# Side-chain swaps in an antibody Fv against a Rhizobium KTSC domain

The target, a KTSC domain-containing protein from Rhizobium: MALIGFKNTHNQEVYVNPAQILYVMPFEEGVTIVTFAVLGSAGQPHTIYVRGGIEQVRQRLGAKA

The starting Fv: VH: QVQLVQSGAEVAKPGTSVKLSCKASGYTFTSSADQWVKQRPGQGLEWIGTIYLDDGDAGYAQKFQGKATLTADKSSKTVYMHLSSLASEDSAVYYCARKLFIGGISYIYWGQGTSVTVSS VL: DIVMTQSHLSMSTSLGDPVSITCKASQDILSAVAWYQQKPGQSPRRLIYSASTRAIGVPDRFTGSGAGTDFTFTISSVQAEDLAVYYCQQYYTSSYTFGGGTKLEIK

A model of the two together, with the target as the first chain:
């Protein structure tokens, strides 16, 4: 299973298992929200913010429009 | 307070180049990006490109690839934009904006703009 | 490139009245839209991003709505300091584009 690398908004490398992604959404210019199919603190889905616009992130994850 | 100061007005001849700067102050080190916008007299906004100061990674609008080059000096919080092969359509005001990423929130601060006039 | 169309070049309104400015994308861009305000002689200011999220420090009279291709920016009660040109901007693709702008004027 291949992990996909992104940088978060703190310039840290994060490696994402695409099989665990629930959805991705645009945030602001050059930033995308990645939401995982796992609950985080307070029972909400776990999310991270990655550098890259939604089109770029979608393409890196292999998702089709 | 965070401030962005852009370099002074430029007057240049066609076919030459110019290097504009955008320096930020008033914040300590944090993850940041700098975007540039062009506005010709009496016209709307055009996005040129964005550079991340953290690692120098830059992206450009298709129209400005080959025209504009962004570089960053992270330690001085300064970004430079080089405009090449100047022509009359490059006469515009150029704005920079610095995005600071703090606590999962981004803050955007704008420079005052730099006027570039290309004349023969 | 994605074309962002603001059908009105200018709009007139009265102080205290609501006004809505529209923007249409040439393709589905989800919610990847920002709205910018530019007053005469000033730098732009981002008011809205992600179609409906207000940027920090932006008064709540400014709202945004829409998804997909049709987007609306609304000022609920126009104040004198709101006289400006308003631009939508898409950031769905890596080559961001602005709409042509809509100038807000007071009758």

The site centres on target P26, F27, E28 and the E29–G30 loop. Around them lie K7, T9, H10, N11, V31, Y49, R51 and the helical I54, E55 and R58. Binder residues are marked VH or VL, unmarked contact partners belong to the target, and numbering runs sequentially along each chain.

All structures and binding outcomes here come from computer prediction, not measurement. Each variant is compared with the parent sequence, the best design so far.

## VL S50A + Q89E

Is this variant a gain or a loss for binding, in your view?

Prediction: seemingly a gain. VL A50 in CDR-L2 only grazes P26 and F27, as serine did. VL E89 in CDR-L3 now packs against E29 despite their like charges. The contacts do not readily explain the gain, but both swaps enter the parent sequence.

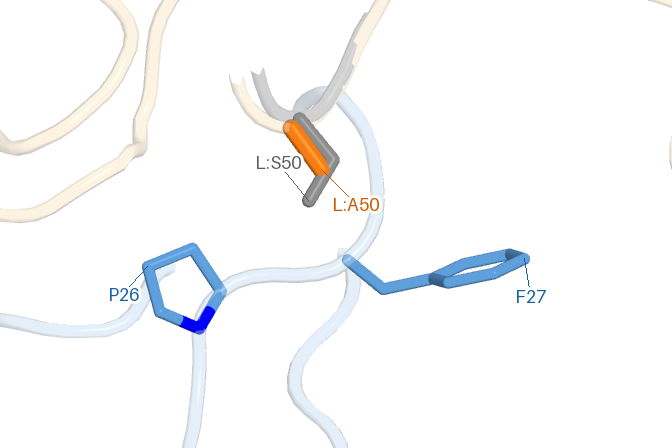
VL S50A beside P26 and F27, with the old side chain gray, the new one orange and target residues blue. In every panel, a dashed line is a polar contact in that particular model; only those that persist from model to model count as bonds in the text.

## VL S31V + Y49F

With these swaps, does the binder hold the target any differently?

Prediction: not really. VL V31 in CDR-L1 rests against P26, which serine hardly reached. Framework VL F49 keeps tyrosine's packing with F27 and E28, suggesting the hydroxyl is dispensable. The parent sequence stays.

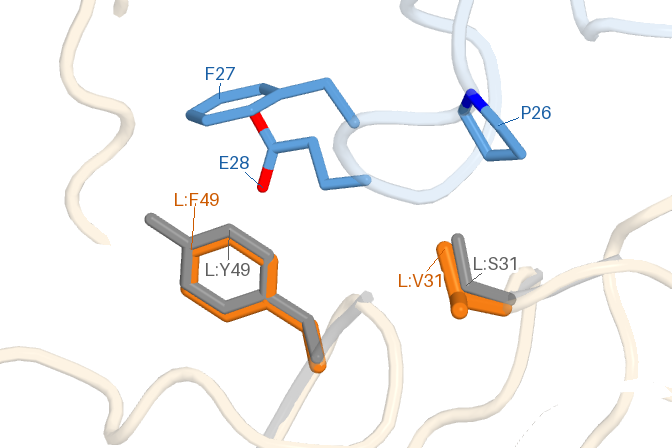
VL Y49F and S31V with P26, F27 and E28.

## VH K99L + F101L

Characterise the effect of these swaps on binding.

Prediction: unfavourable; binding suffers. In CDR-H3, VH K99 forms salt bridges with E28 and E29 and hydrogen-bonds to the E29 backbone, whereas leucine merely leans on E28. VH L101 adds F27 and target Y49 to its T9 contact, apparently too little compensation.

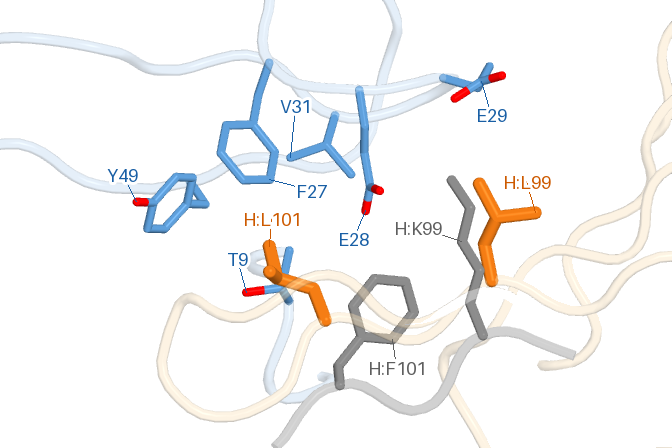
VH F101L and K99L with T9, F27, E28, E29, V31 and target Y49.

## VH Y52Q + VL Y91W

Does this variant lose affinity?

Prediction: yes, a great deal. VH Q52 in CDR-H2 gives up tyrosine's hydrogen bond to the G30 backbone and most contact with R51. VL W91 in CDR-L3 extends to P26 but, lacking a hydroxyl, loses the F27 backbone bond. Either swap could be responsible.

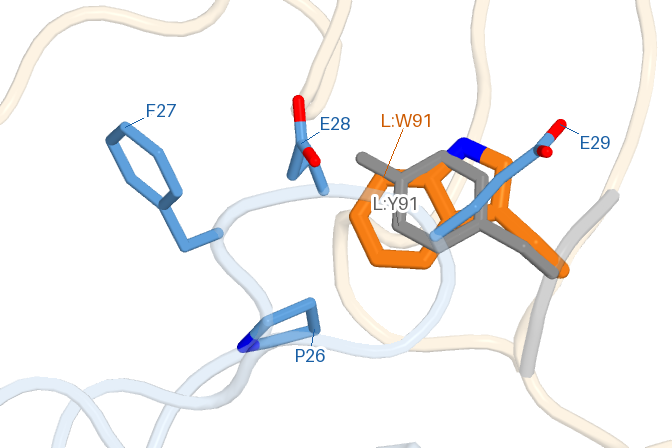
VL Y91W with P26, F27, E28 and E29.

## VH D55E + F101W

Would you call this variant a gain or a loss?

Prediction: seemingly a loss. VH D55 in CDR-H2 bridges both K7 and R51, while the longer glutamate keeps only K7, so reach may matter alongside charge. VH W101 adds V31 packing and a hydrogen bond to E28 without rescuing the pair.

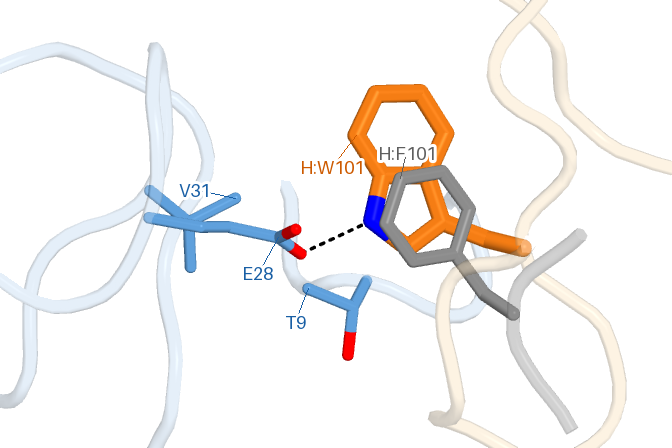
VH F101W with T9, E28 and V31.

## VL A50L + S94Y

Do these swaps change the binder's hold?

Prediction: yes, it weakens sharply. VL L50 packs against F27, while VL Y94 in CDR-L3 finds no lasting partner in place of serine's faint E55 contact. Meanwhile E29 loses its hydrogen bond to VL Y36, salt bridge to VL R46 and packing with VL E89. That disruption plausibly outweighs the added packing.

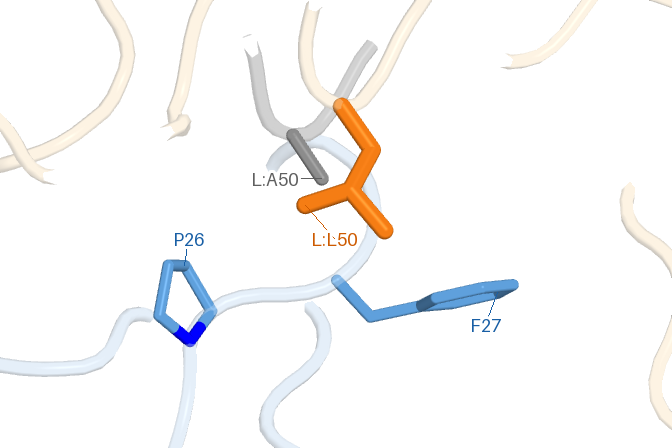
VL A50L with P26 and F27.

## VH S106N + VL Y92M

Characterise this pair's effect on binding.

Prediction: strongly unfavourable. VH N106 in CDR-H3 preserves serine's hydrogen bond to E28 and adds packing. VL M92 in CDR-L3 keeps I54 but drops tyrosine's bonds to R58 and the E55 backbone. E29 also loses VL R46 and E89, so the damage may be spread out.

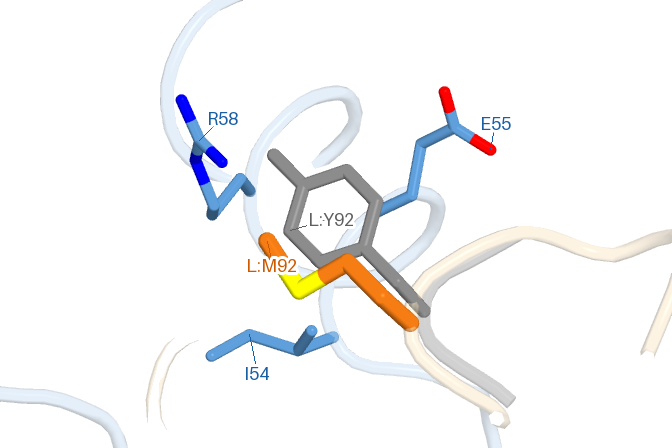
VL Y92M with I54, E55 and R58.

## VH D54N + VL Y92W

Does this variant lose affinity?

Prediction: yes, affinity is lost. VH N54 in CDR-H2 meets N11 as aspartate did. VL W92 retains I54 and the E55 backbone bond but packs against R58 instead of hydrogen-bonding to it. The missing hydroxyl is a plausible cause, though not isolated.

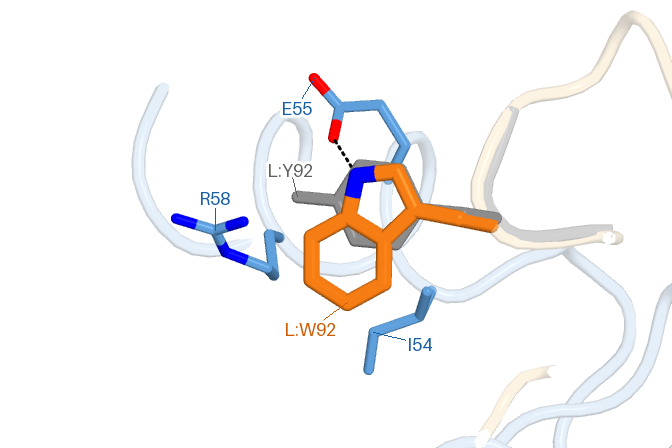
VL Y92W with I54, E55 and R58.

## VH Y52Q + VL Y96E

Is this variant a gain or a loss?

Prediction: seemingly a large loss. VH Q52 hydrogen-bonds to R51, but both tyrosines' bonds to the G30 backbone vanish and the binder shifts. VL E96 in CDR-L3 puts another acid near E29, where VL E89 already sits, probably adding repulsion.

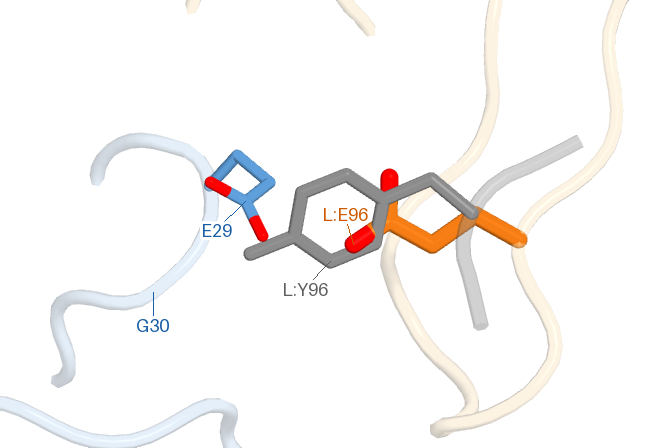
VL Y96E with E29 and G30.

## VH D57Y + VL Y49P

With these swaps, does the binder hold on differently?

Prediction: yes, much more weakly. VH Y57 in CDR-H2 trades a salt bridge with R51 for a glancing touch on Q56. VL P49 scarcely reaches F27 and E28, which tyrosine and phenylalanine both cover. Proline may also distort the framework.

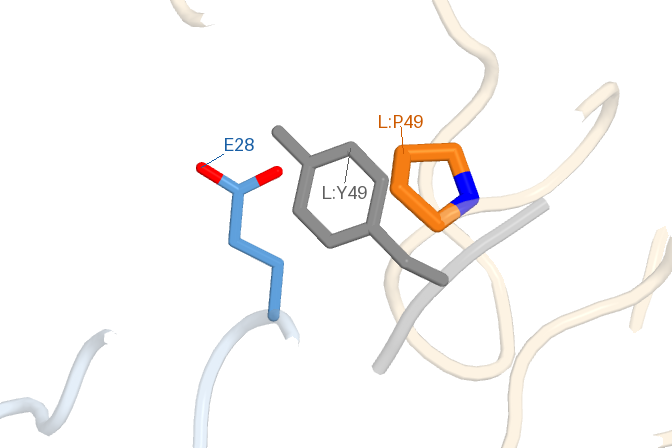
VL Y49P near E28, with the old binder laid onto the new pose.

## VH S106R + VL S94A

Characterise the effect of this variant.

Prediction: binding suffers badly. VH R106 turns the hydrogen bond to E28 into a salt bridge, and VL A94 has no stable contact. E29, however, exchanges VL Y36, R46 and E89 for VH Q35 and W47. A new charge pair seemingly cannot offset that rearrangement.

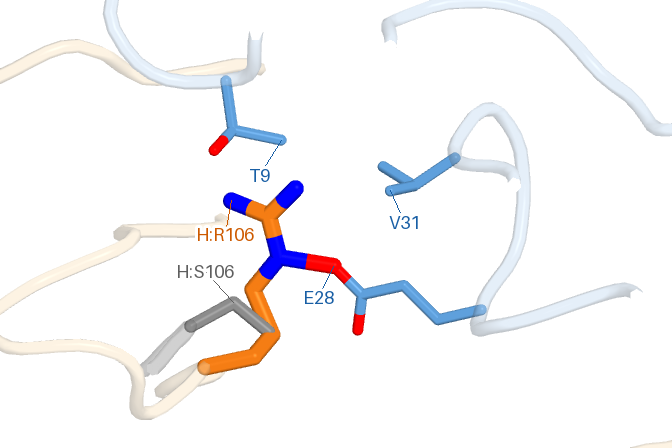
VH S106R with T9, E28 and V31.

## VH S31R + VL T93I

Does this pair cost affinity?

Prediction: yes, heavily. VH R31 in CDR-H1 still touches H10 but loses serine's bond to its backbone. VL I93 in CDR-L3 lies against E55 like threonine. E29 again abandons the same VL partners for VH, which may matter more than either local change.

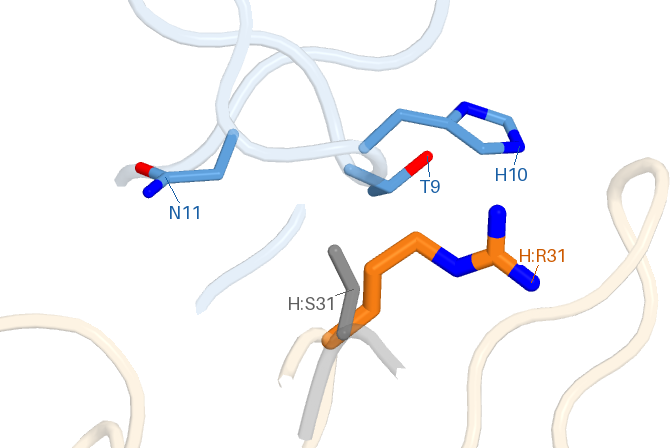
VH S31R with T9, H10 and N11.

## VH D54L + K99G

In your view, is this a gain or a loss?

Prediction: seemingly a large loss. The model cannot place this binder reliably, so new contacts are unknown. VH D54 normally meets N11, but removing VH K99's salt bridges to E28 and E29 is the likelier cause, consistent with the K99L variant.

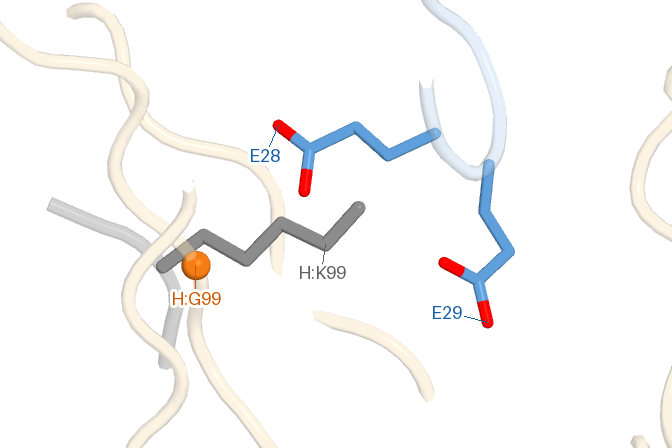
VH K99G near E28 and E29, with the variant laid onto the earlier design's pose.

## VH Y52F + D57Y

Does this variant grip the target any differently?

Prediction: yes, it loses much of its hold. VH F52 still lies against R51 but cannot hydrogen-bond to G30. VH Y57 again forfeits the R51 salt bridge and only brushes Q56. Losing both polar links together may be what hurts.

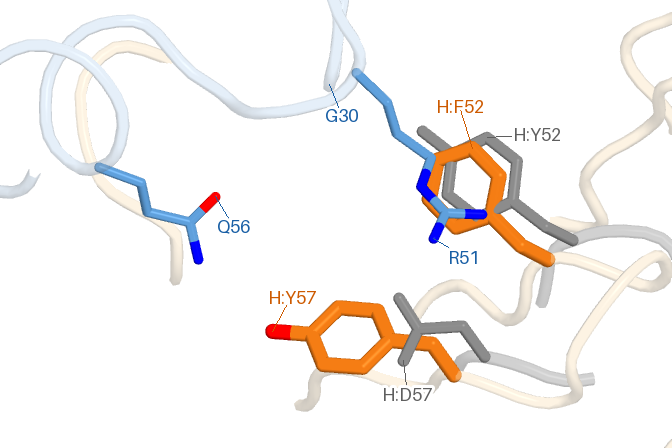
VH Y52F and D57Y with G30, R51 and Q56.

## VH D54G + VL L30V

Characterise the effect of these swaps.

Prediction: neutral; binding is about the same. VH G54 nearly lets go of N11, while VL V30 in CDR-L1 sits closer against P26 than leucine did. VH Y52's bond to G30 also disappears, so that bond alone seems inessential. The parent sequence stays.

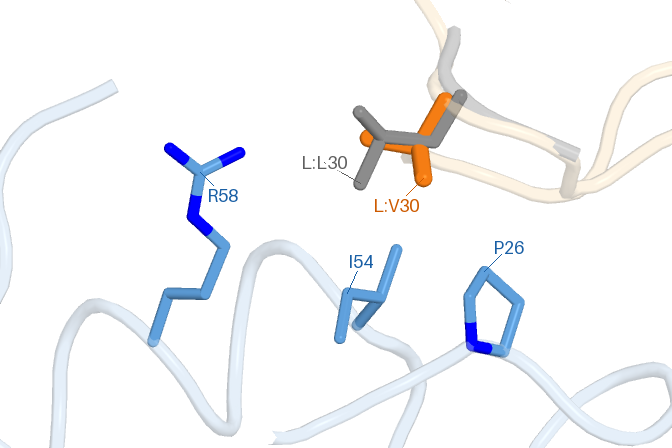
VL L30V with P26, I54 and R58.

## VH S31D + VL E89Q

Does this variant lose affinity?

Prediction: yes, affinity drops. VH D31 hydrogen-bonds to H10 itself rather than its backbone. Restoring VL Q89 removes both the like-charge pairing and the packing with E29. This fits a useful role for VL E89, though the VH swap could be to blame.

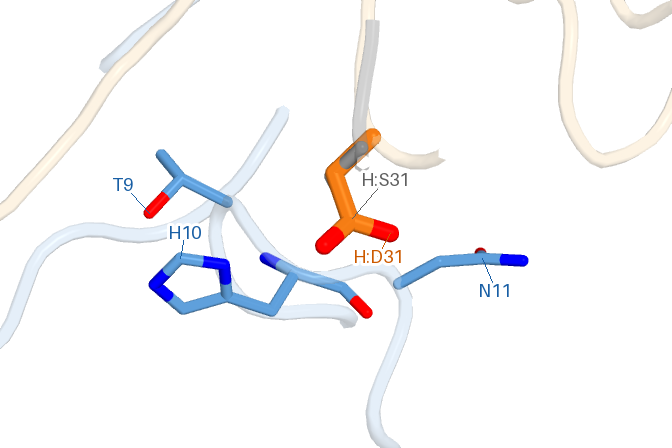
VH S31D with T9, H10 and N11.

## VH D55S + VL A34P

Would you judge this a gain or a loss?

Prediction: seemingly a large loss. No dependable binding arrangement emerges. Serine lacks the charge with which VH D55 bridges K7 and R51, and proline at VL 34, where alanine skims E29, may strain the end of CDR-L1.

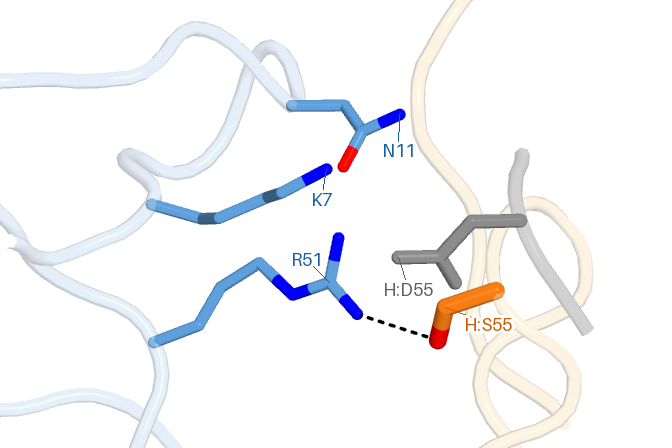
VH D55S with K7, N11 and R51.

## VH G104E + VL A50P

With these swaps, does the binder hold on differently?

Prediction: yes, it holds on better. In CDR-H3, VH E104 packs against target Y49, where glycine only brushed H10, and the VH G103 backbone gains a hydrogen bond to H10. VL P50 stays as marginal to P26 and F27 as alanine. The CDR-H3 contacts may explain the gain, which comes despite VH D57 losing its R51 salt bridge. Both swaps are kept.

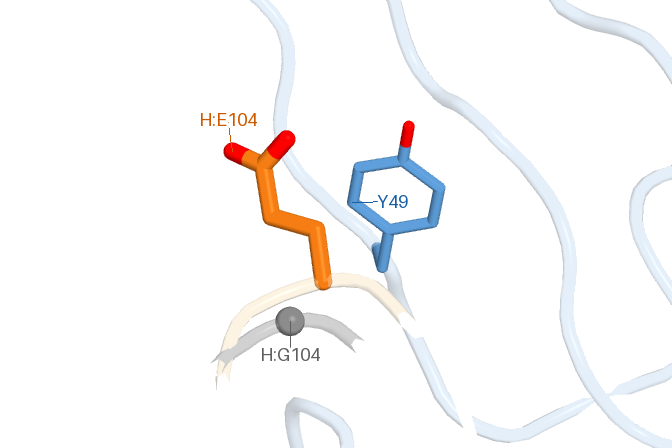
VH G104E with target Y49.

## What the target wants

The best design carries VH G104E and VL S50P + Q89E. It is predicted to bind better than the start, through a confidently modelled interface.

Its sequence: VH: QVQLVQSGAEVAKPGTSVKLSCKASGYTFTSSADQWVKQRPGQGLEWIGTIYLDDGDAGYAQKFQGKATLTADKSSKTVYMHLSSLASEDSAVYYCARKLFIGEISYIYWGQGTSVTVSS VL: DIVMTQSHLSMSTSLGDPVSITCKASQDILSAVAWYQQKPGQSPRRLIYPASTRAIGVPDRFTGSGAGTDFTFTISSVQAEDLAVYYCEQYYTSSYTFGGGTKLEIK

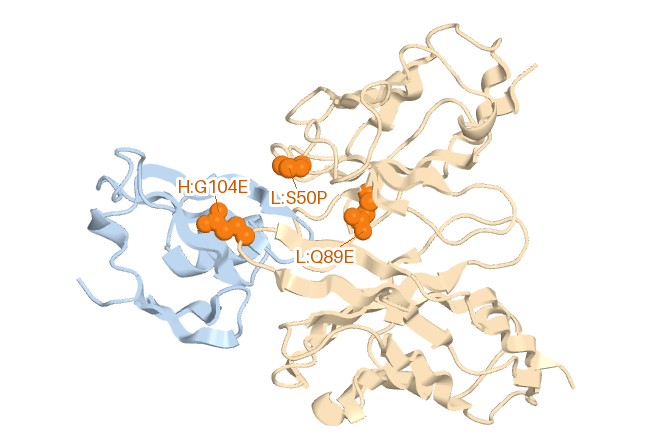
The final complex, target pale blue and binder pale orange, with side chains that differ from the start as orange spheres.

Because swaps come in pairs, individual roles remain inferences. The predictions favour meeting E28 and E29 with positive charges at VH K99 and VL R46, supported by hydrogen bonds from VH S106 and VL Y36. Every variant that breaks the VL R46 bridge to E29 fares far worse, although the acidic VL E89 is accommodated nearby.

They also favour a short acid at VH 55 for K7 and R51, and tyrosines at VH 52 and VL 91, 92 and 96, which combine packing with hydrogen bonds. VL 49 appears to need an aromatic ring, VL 50 a compact residue and VH 31 a small serine, while glutamate at VH 104 suits target Y49. VL 30 and 31 tolerate valine beside P26.

The changes to avoid, on these predictions, are removing the charges at VH 55 or 99, placing an acid at VL 96, and adding bulk that may pull E29 from its VL partners.